Researcher: The target is ribonuclease BN, a tRNA processing enzyme from Lachnospiraceae.

Target sequence: MLTFLGTGGAFNTERGNTSAYFELGTELFIIDVGEDVFPKLVKRNVFEGKTRVNIFITHLHSDHAGSLGTLIAYLYIKVFNLDRSKVCIYFPSEAITELLTLQGIKQDMYTLFINRWDELYIDGYEKQPEYNFEPTSHTGDLDYNKQVNCFSIEFSLKNEFGFYYSGDTCEFNQKLLNTYAFDHIYHEVTSNTSATVHFQYDKLIELTKDMPEDQKKKITLMHLDQDFDIEKAKADGFSIAGE

Starting minibinder: MKELRVVPFKTLEDALKAFKQLEEDAKNGGDYAPPVIIGGQLPRYLKDADPDDIDEDAEYYVVARRRKKR

Folding the sequences together gives this model.
């Protein structure tokens, strides 16, 4: 469903910054643009034939937004010939404009969507995709960026597919245990049992102990520690991002 | 009653003030769903927007759909 450009946590340089993309028709959708993501996108030549690029950001930490400015400039200047309407940025807070200004990106180089609730449908499809940013707990009360909340993303195309993308979170939303609303659940985990701002794998095991096998397979693990035990996670019934 | 509420603004600051008010109205059961701020053209909404709500000089829009009844 999603194609991953990277599957690692912030310091897992071998797996790279967690980021994914998918396509609907001629439009490209990207979730997170961390430090190493822009060159990977270009190397894969993902922009050929695309009529619009839609970029969703879960939060503004550098491993999720660090090359966003370069990507916007590239799309605006090189791909879409100064047509900001084809470079669409989605984030629930104006803090993203402050980040982009510091990265050297003027607001007229992109089209901005700020939505903390439901979205409006605007294209010519008979059925429109919906997305929702759900606030989630990550660094919470820490003073890294006072304006920045962290979000999970729900995305659906009615009667076709739906996914939940956790972003960085120390939580596992209870609704993910008891619903068939999602075809895929992409969720971060850490093996660090002392972690306070990331979701612990041991807690995932306890929460899912009574979950049917076919539902556990819908949970795809991402944002992995370098030493995360992938073979154990597969044996426990989960899927691994990028595989 | 319009299907889309579209309000133009020249600045993000003014758009944010309206956004917060419409967000509060939606939380309190108003006729419109929570809004979105669009900075730039209205490519996804242009054909559904009332032409009288479009301001050629606007840099931002606050847009809300009419609620669907449950």

Modeller: All structures and effects on binding here come from a prediction model, not from laboratory measurement.

Researcher: The first mutant swaps V36M and R65I in the binder. How does it fare?

Modeller: It is expected to hurt badly. In the starting design, V36 on the binder's second strand rests against the target's F113 and N115, while R65 on the third strand hydrogen bonds to the backbone of target E119. The mutant has no reliable placement on the target. An isoleucine side chain cannot donate that bond, but with both swaps made together, neither can be singled out. The starting design remains the baseline.

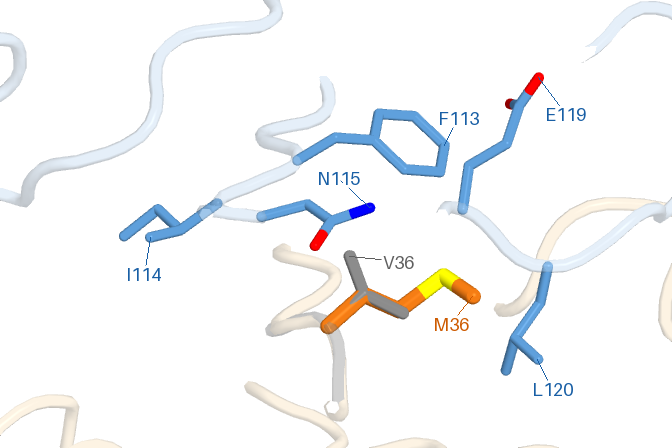
V36M laid over the baseline pose near target F113, I114 and N115, with the old side chain gray, the new one orange and target residues blue. Throughout, dashed lines are the polar contacts of just the one model drawn; the text follows the consensus of the predictions, so the two can differ.

Researcher: What about L12F, in the binder's first helix?

Modeller: That is expected to hurt a great deal, so it is dropped. L12 only grazes the target's E94, T97 and I114, and with phenylalanine there the model cannot settle on a complex. The larger ring may not fit this arrangement, though such light contacts hardly explain the loss.

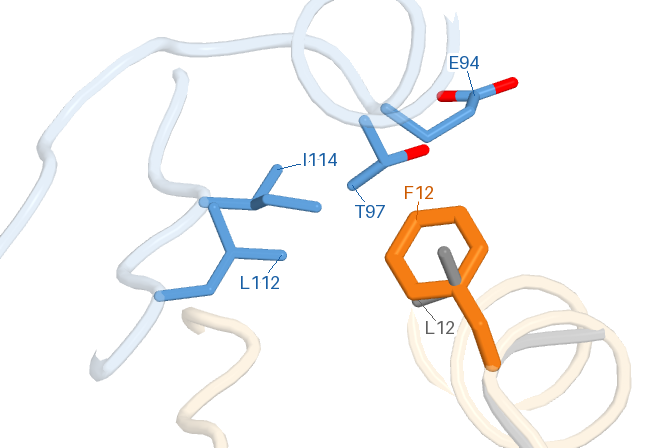
L12F laid over the baseline pose beside target E94, T97 and I114.

Researcher: And E23Q together with Y45F?

Modeller: The pair is expected to hurt severely and is not kept. Binder E23, in the first helix, has no lasting contact with the target, whereas Y45, in a loop, lies against target Y121. The mutant's docking is uncertain. Y45F is the more natural suspect because it sits at the interface, but this pair cannot establish that.

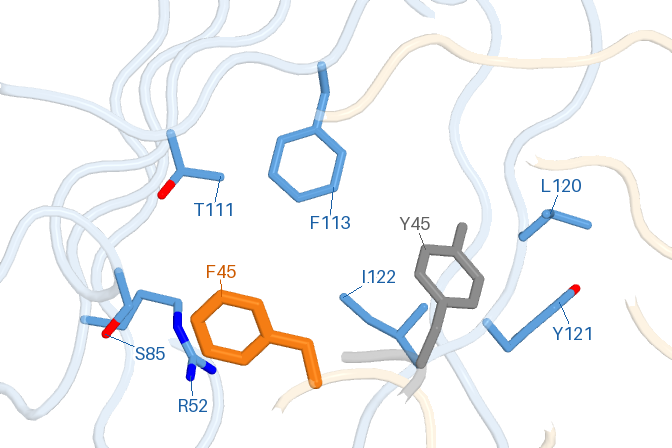
Y45F laid over the baseline pose, with target F113, L120 and Y121.

Researcher: What does R65K do?

Modeller: It is expected to make little difference. The arginine's hydrogen bond to the backbone of target E119 gives way to a salt bridge between the lysine and that same glutamate. Both side chains are long and positive, so one interaction plausibly replaces the other. The baseline keeps R65.

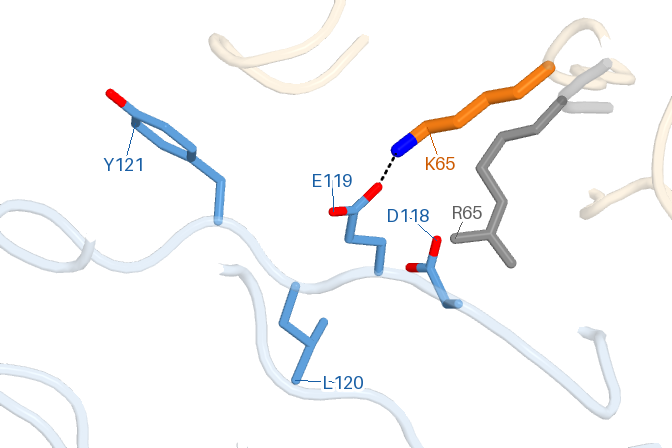
R65K beside target D118 and E119.

Researcher: Suppose Y45F is made alone.

Modeller: By itself it is expected to hurt heavily, so E23Q is not needed to account for the earlier loss. Phenylalanine retains the ring that lies against target Y121, yet no dependable pose emerges. That points to the tyrosine's hydroxyl, although the baseline shows no hydrogen bond from it to the target that would explain why. Y45 stays.

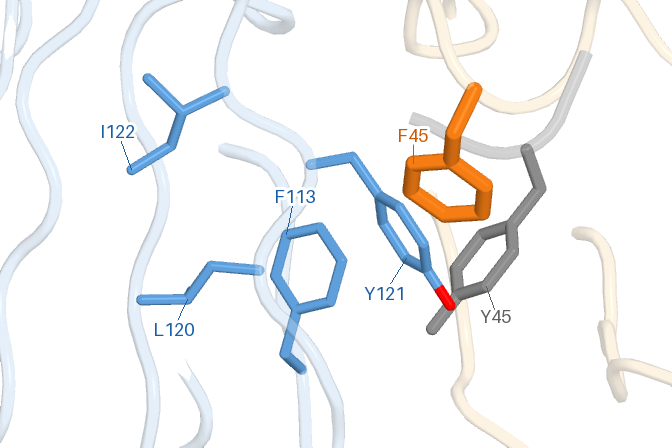
Y45F near target F113, L120 and Y121.

Researcher: How does G30D turn out?

Modeller: Predicted binding is about unchanged. This binder loop position makes no persistent contact with the target as either glycine or aspartate, so the added charge apparently has nothing there to attract or repel. The swap is not carried forward.

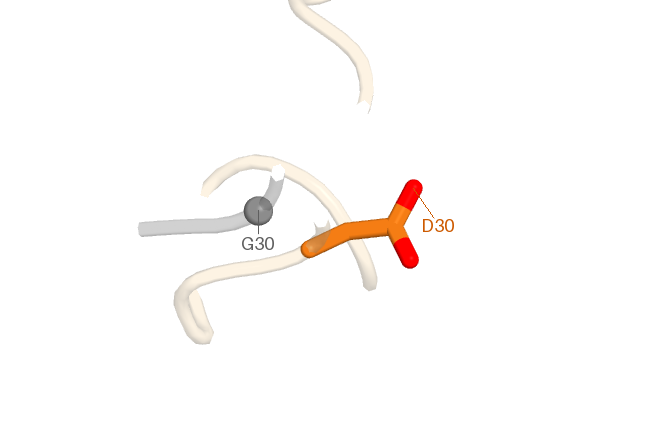
G30D, with no target residue close enough to be drawn.

Researcher: What happens with R65N?

Modeller: Asparagine is expected to hurt sharply, and the baseline stands. Where arginine reaches the backbone of target E119, this mutant yields no trustworthy complex. Asparagine can donate hydrogen bonds, but it is short and neutral. Since lysine is tolerated and the mutant carrying isoleucine is not, I infer that this position needs reach, positive charge or both, which suits the target's acidic D118 and E119.

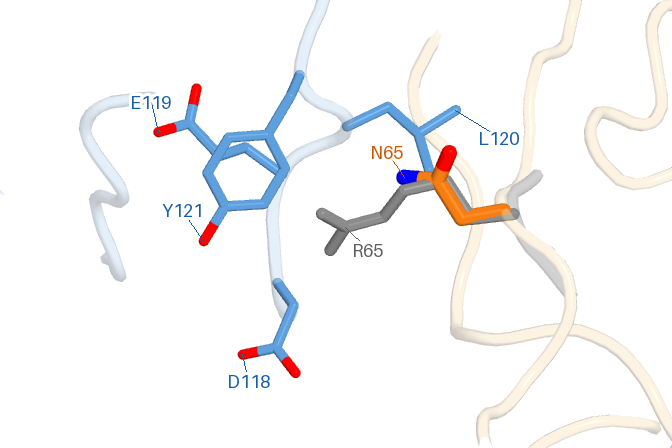
R65N laid over the baseline pose near target D118 and E119.

Researcher: And D48I, in a binder loop?

Modeller: It is expected to hurt greatly and is set aside. D48 merely brushes target Y121, and with isoleucine the binder's placement becomes unreliable. The contacts do not explain this. Aspartates often support a loop's shape, so an effect within the binder is possible.

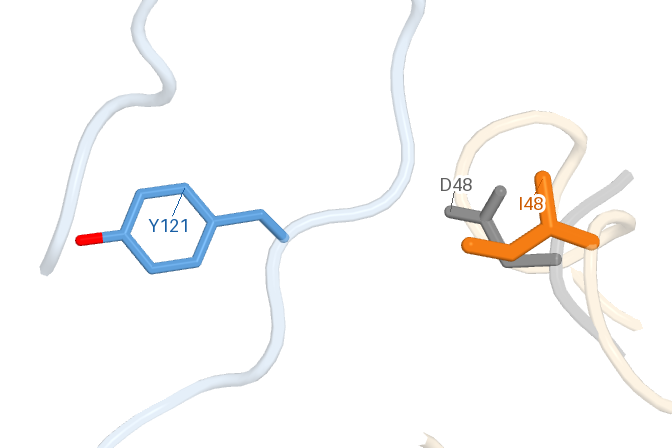
D48I laid over the baseline pose next to target Y121.

Researcher: What comes of combining F19H and R44P?

Modeller: Together they are expected to hurt badly. Binder F19, in the first helix, lightly touches target I114. R44, in a loop, forms a salt bridge with target E27 and hydrogen bonds to N54 and Y90, despite the like charge of target R52 nearby. No convincing pose survives the swaps. Proline cannot make those polar contacts and constrains the backbone, while histidine is a more polar partner for I114. Either could be responsible, and neither is kept.

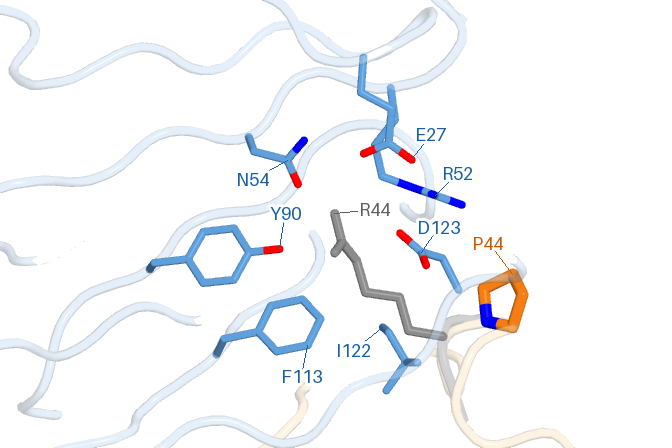
R44P laid over the baseline pose among target E27, R52, N54 and Y90.

Researcher: How about V36M with I37L, neighbours on the second strand?

Modeller: This pair is expected to help, and it becomes the baseline. M36 keeps the valine's packing against target F113 and N115 and extends to D118. L37, like the isoleucine, lies against target I114 and shares a backbone hydrogen bond with it. The binder also shifts, so that its first helix engages: L12 meets target T97, F19 settles against I114, and K20 forms a salt bridge with E94.

Methionine's reach and leucine's different branching may together allow that seating, but the credit cannot be divided here. Methionine is evidently acceptable in this setting, which casts more suspicion on R65I in the first mutant.

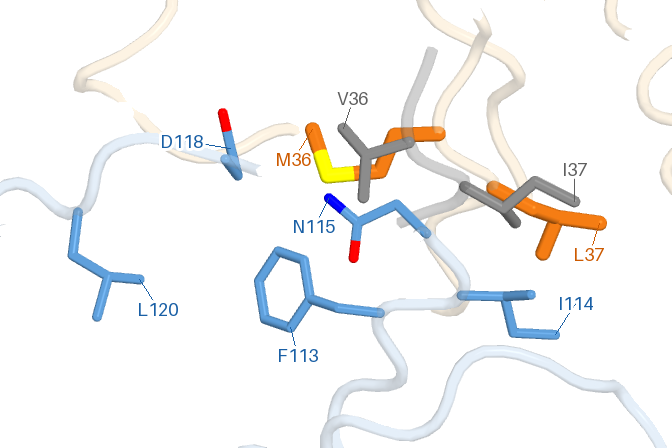
V36M and I37L alongside target F113, I114, N115 and D118.

Researcher: What does L12F do on this baseline?

Modeller: Here it is expected to help, and it is carried forward. The leucine packs against target T97, and the phenylalanine keeps that contact while reaching Q107 too. The same swap is strongly unfavorable in the starting design, so the shifted pose probably gives the ring room to lie along the target's helices. A verdict on a side chain depends on how the rest of the binder sits.

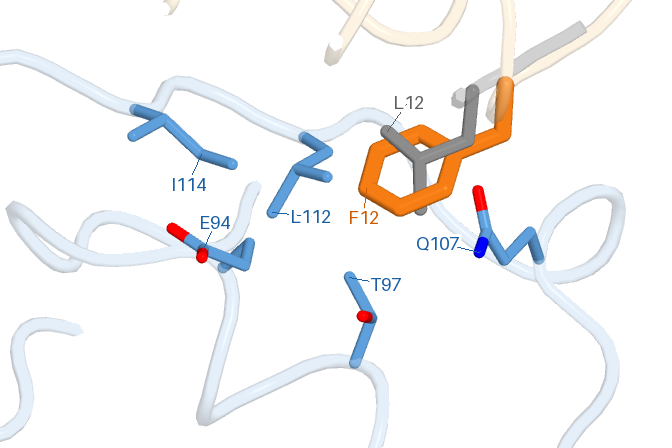
L12F with target E94, T97, Q107 and I114.

Researcher: And putting isoleucine back with L37I, while M36 stays?

Modeller: That is expected to hurt, so L37 remains. Both residues make the backbone hydrogen bond to target I114 and pack against it, and the mutant even gains packing between binder Y60 and target Q107. The contacts therefore do not account for the decline. Isoleucine branches closer to the backbone, which may fit less well, and this isolated swap shows that leucine contributes in the present design.

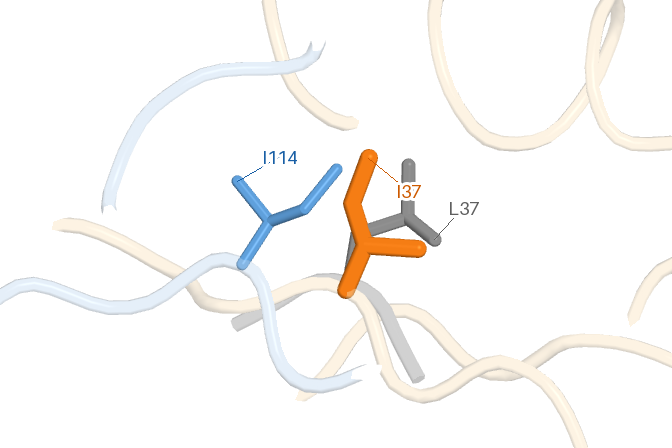
L37I against target I114.

Researcher: What is the result of F12N plus P35L?

Modeller: They are expected to hurt severely, leaving the baseline as it is. Binder F12 covers target T97 and Q107, while P35, in the loop before the second strand, only skims I114 and N115. The model cannot place the mutant with confidence. Asparagine gives up the ring's broad surface, and leucine removes proline's backbone restraint, but their effects cannot be separated.

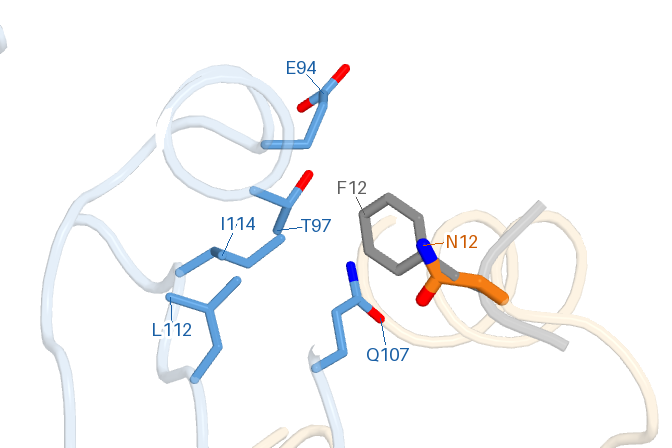
F12N near target T97, Q107 and I114.

Researcher: And L42D, in the loop after the second strand?

Modeller: It is expected to help and joins the baseline. The leucine has no stable target contact, whereas the aspartate sits against target F113. Nearby, binder R44 regains its salt bridge with target E27 and packs against R52, despite their like charges. In exchange, binder P43 loses its packing on F113, and Y45 loses a hydrogen bond to target D118. Aspartate is an unusual partner for an aromatic ring, so I suspect the benefit comes from rearranging the loop.

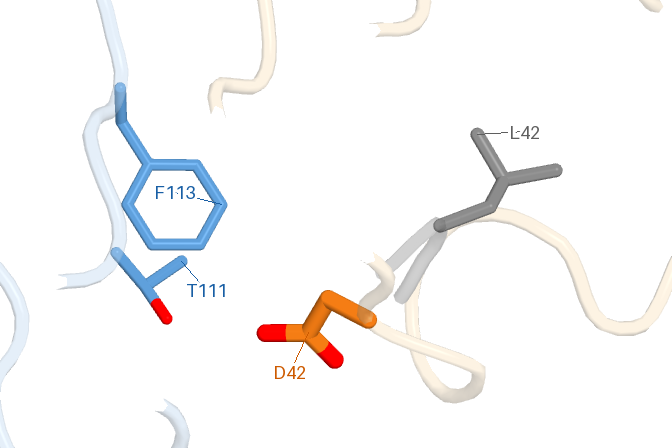
L42D beside target T111 and F113.

Researcher: With D42 in place, what does L37I do?

Modeller: It is expected to hurt, this time by a large margin. L37 holds its backbone hydrogen bond and packing with target I114, while the isoleucine mutant has no credible pose. Leucine is thus preferred in both settings where it is compared alone, probably for its shape, since the two residues match in size and are similarly hydrophobic. The baseline keeps it.

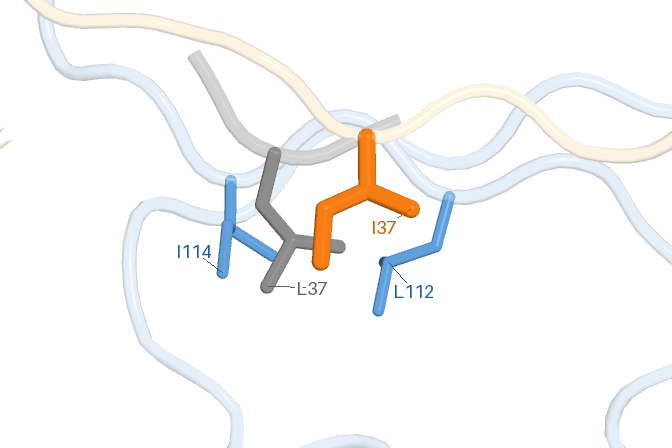
L37I near target L112 and I114.

Researcher: Which design comes out best overall?

Modeller: The one carrying L12F, V36M, I37L and L42D. It is predicted to bind far better than the start, with a confidently modelled interface.

Final sequence: MKELRVVPFKTFEDALKAFKQLEEDAKNGGDYAPPMLIGGQDPRYLKDADPDDIDEDAEYYVVARRRKKR

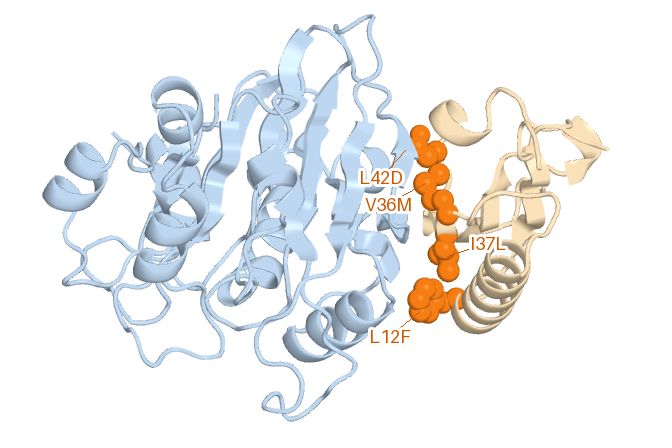
The whole final complex, with the target pale blue, the binder pale orange and side chains that differ from the start as orange spheres.

Researcher: What does this target want from a binder?

Modeller: The predictions favor a strand paired with the target's own, with backbone hydrogen bonds from binder L37 to I114 and from G39 to L112. Hydrophobic side chains cover that strand: M36 and I38 on target F113, and L37 and F19 on I114. Once the strand carries M36 and L37, an aromatic ring at binder position 12 suits the surface around target T97 and Q107.

Around this core, the modelled binder pairs opposite charges: its K20 with target E94, R44 with E27, E59 with R84, and R65 with D118. Its Y60 hydrogen bonds to Q107, and its Y45 packs on F113 and Y121 while bonding to the backbone of E119. Of these, the single swaps support tyrosine at 45 and a long, positive side chain at 65, and they also favor aspartate over leucine at 42.

The predictions argue against removing the hydroxyl at binder position 45, a short neutral residue at 65, isoleucine at 48, and isoleucine at 37 in the improved design. They also disfavor F19H with R44P, and F12N with P35L, though only as pairs.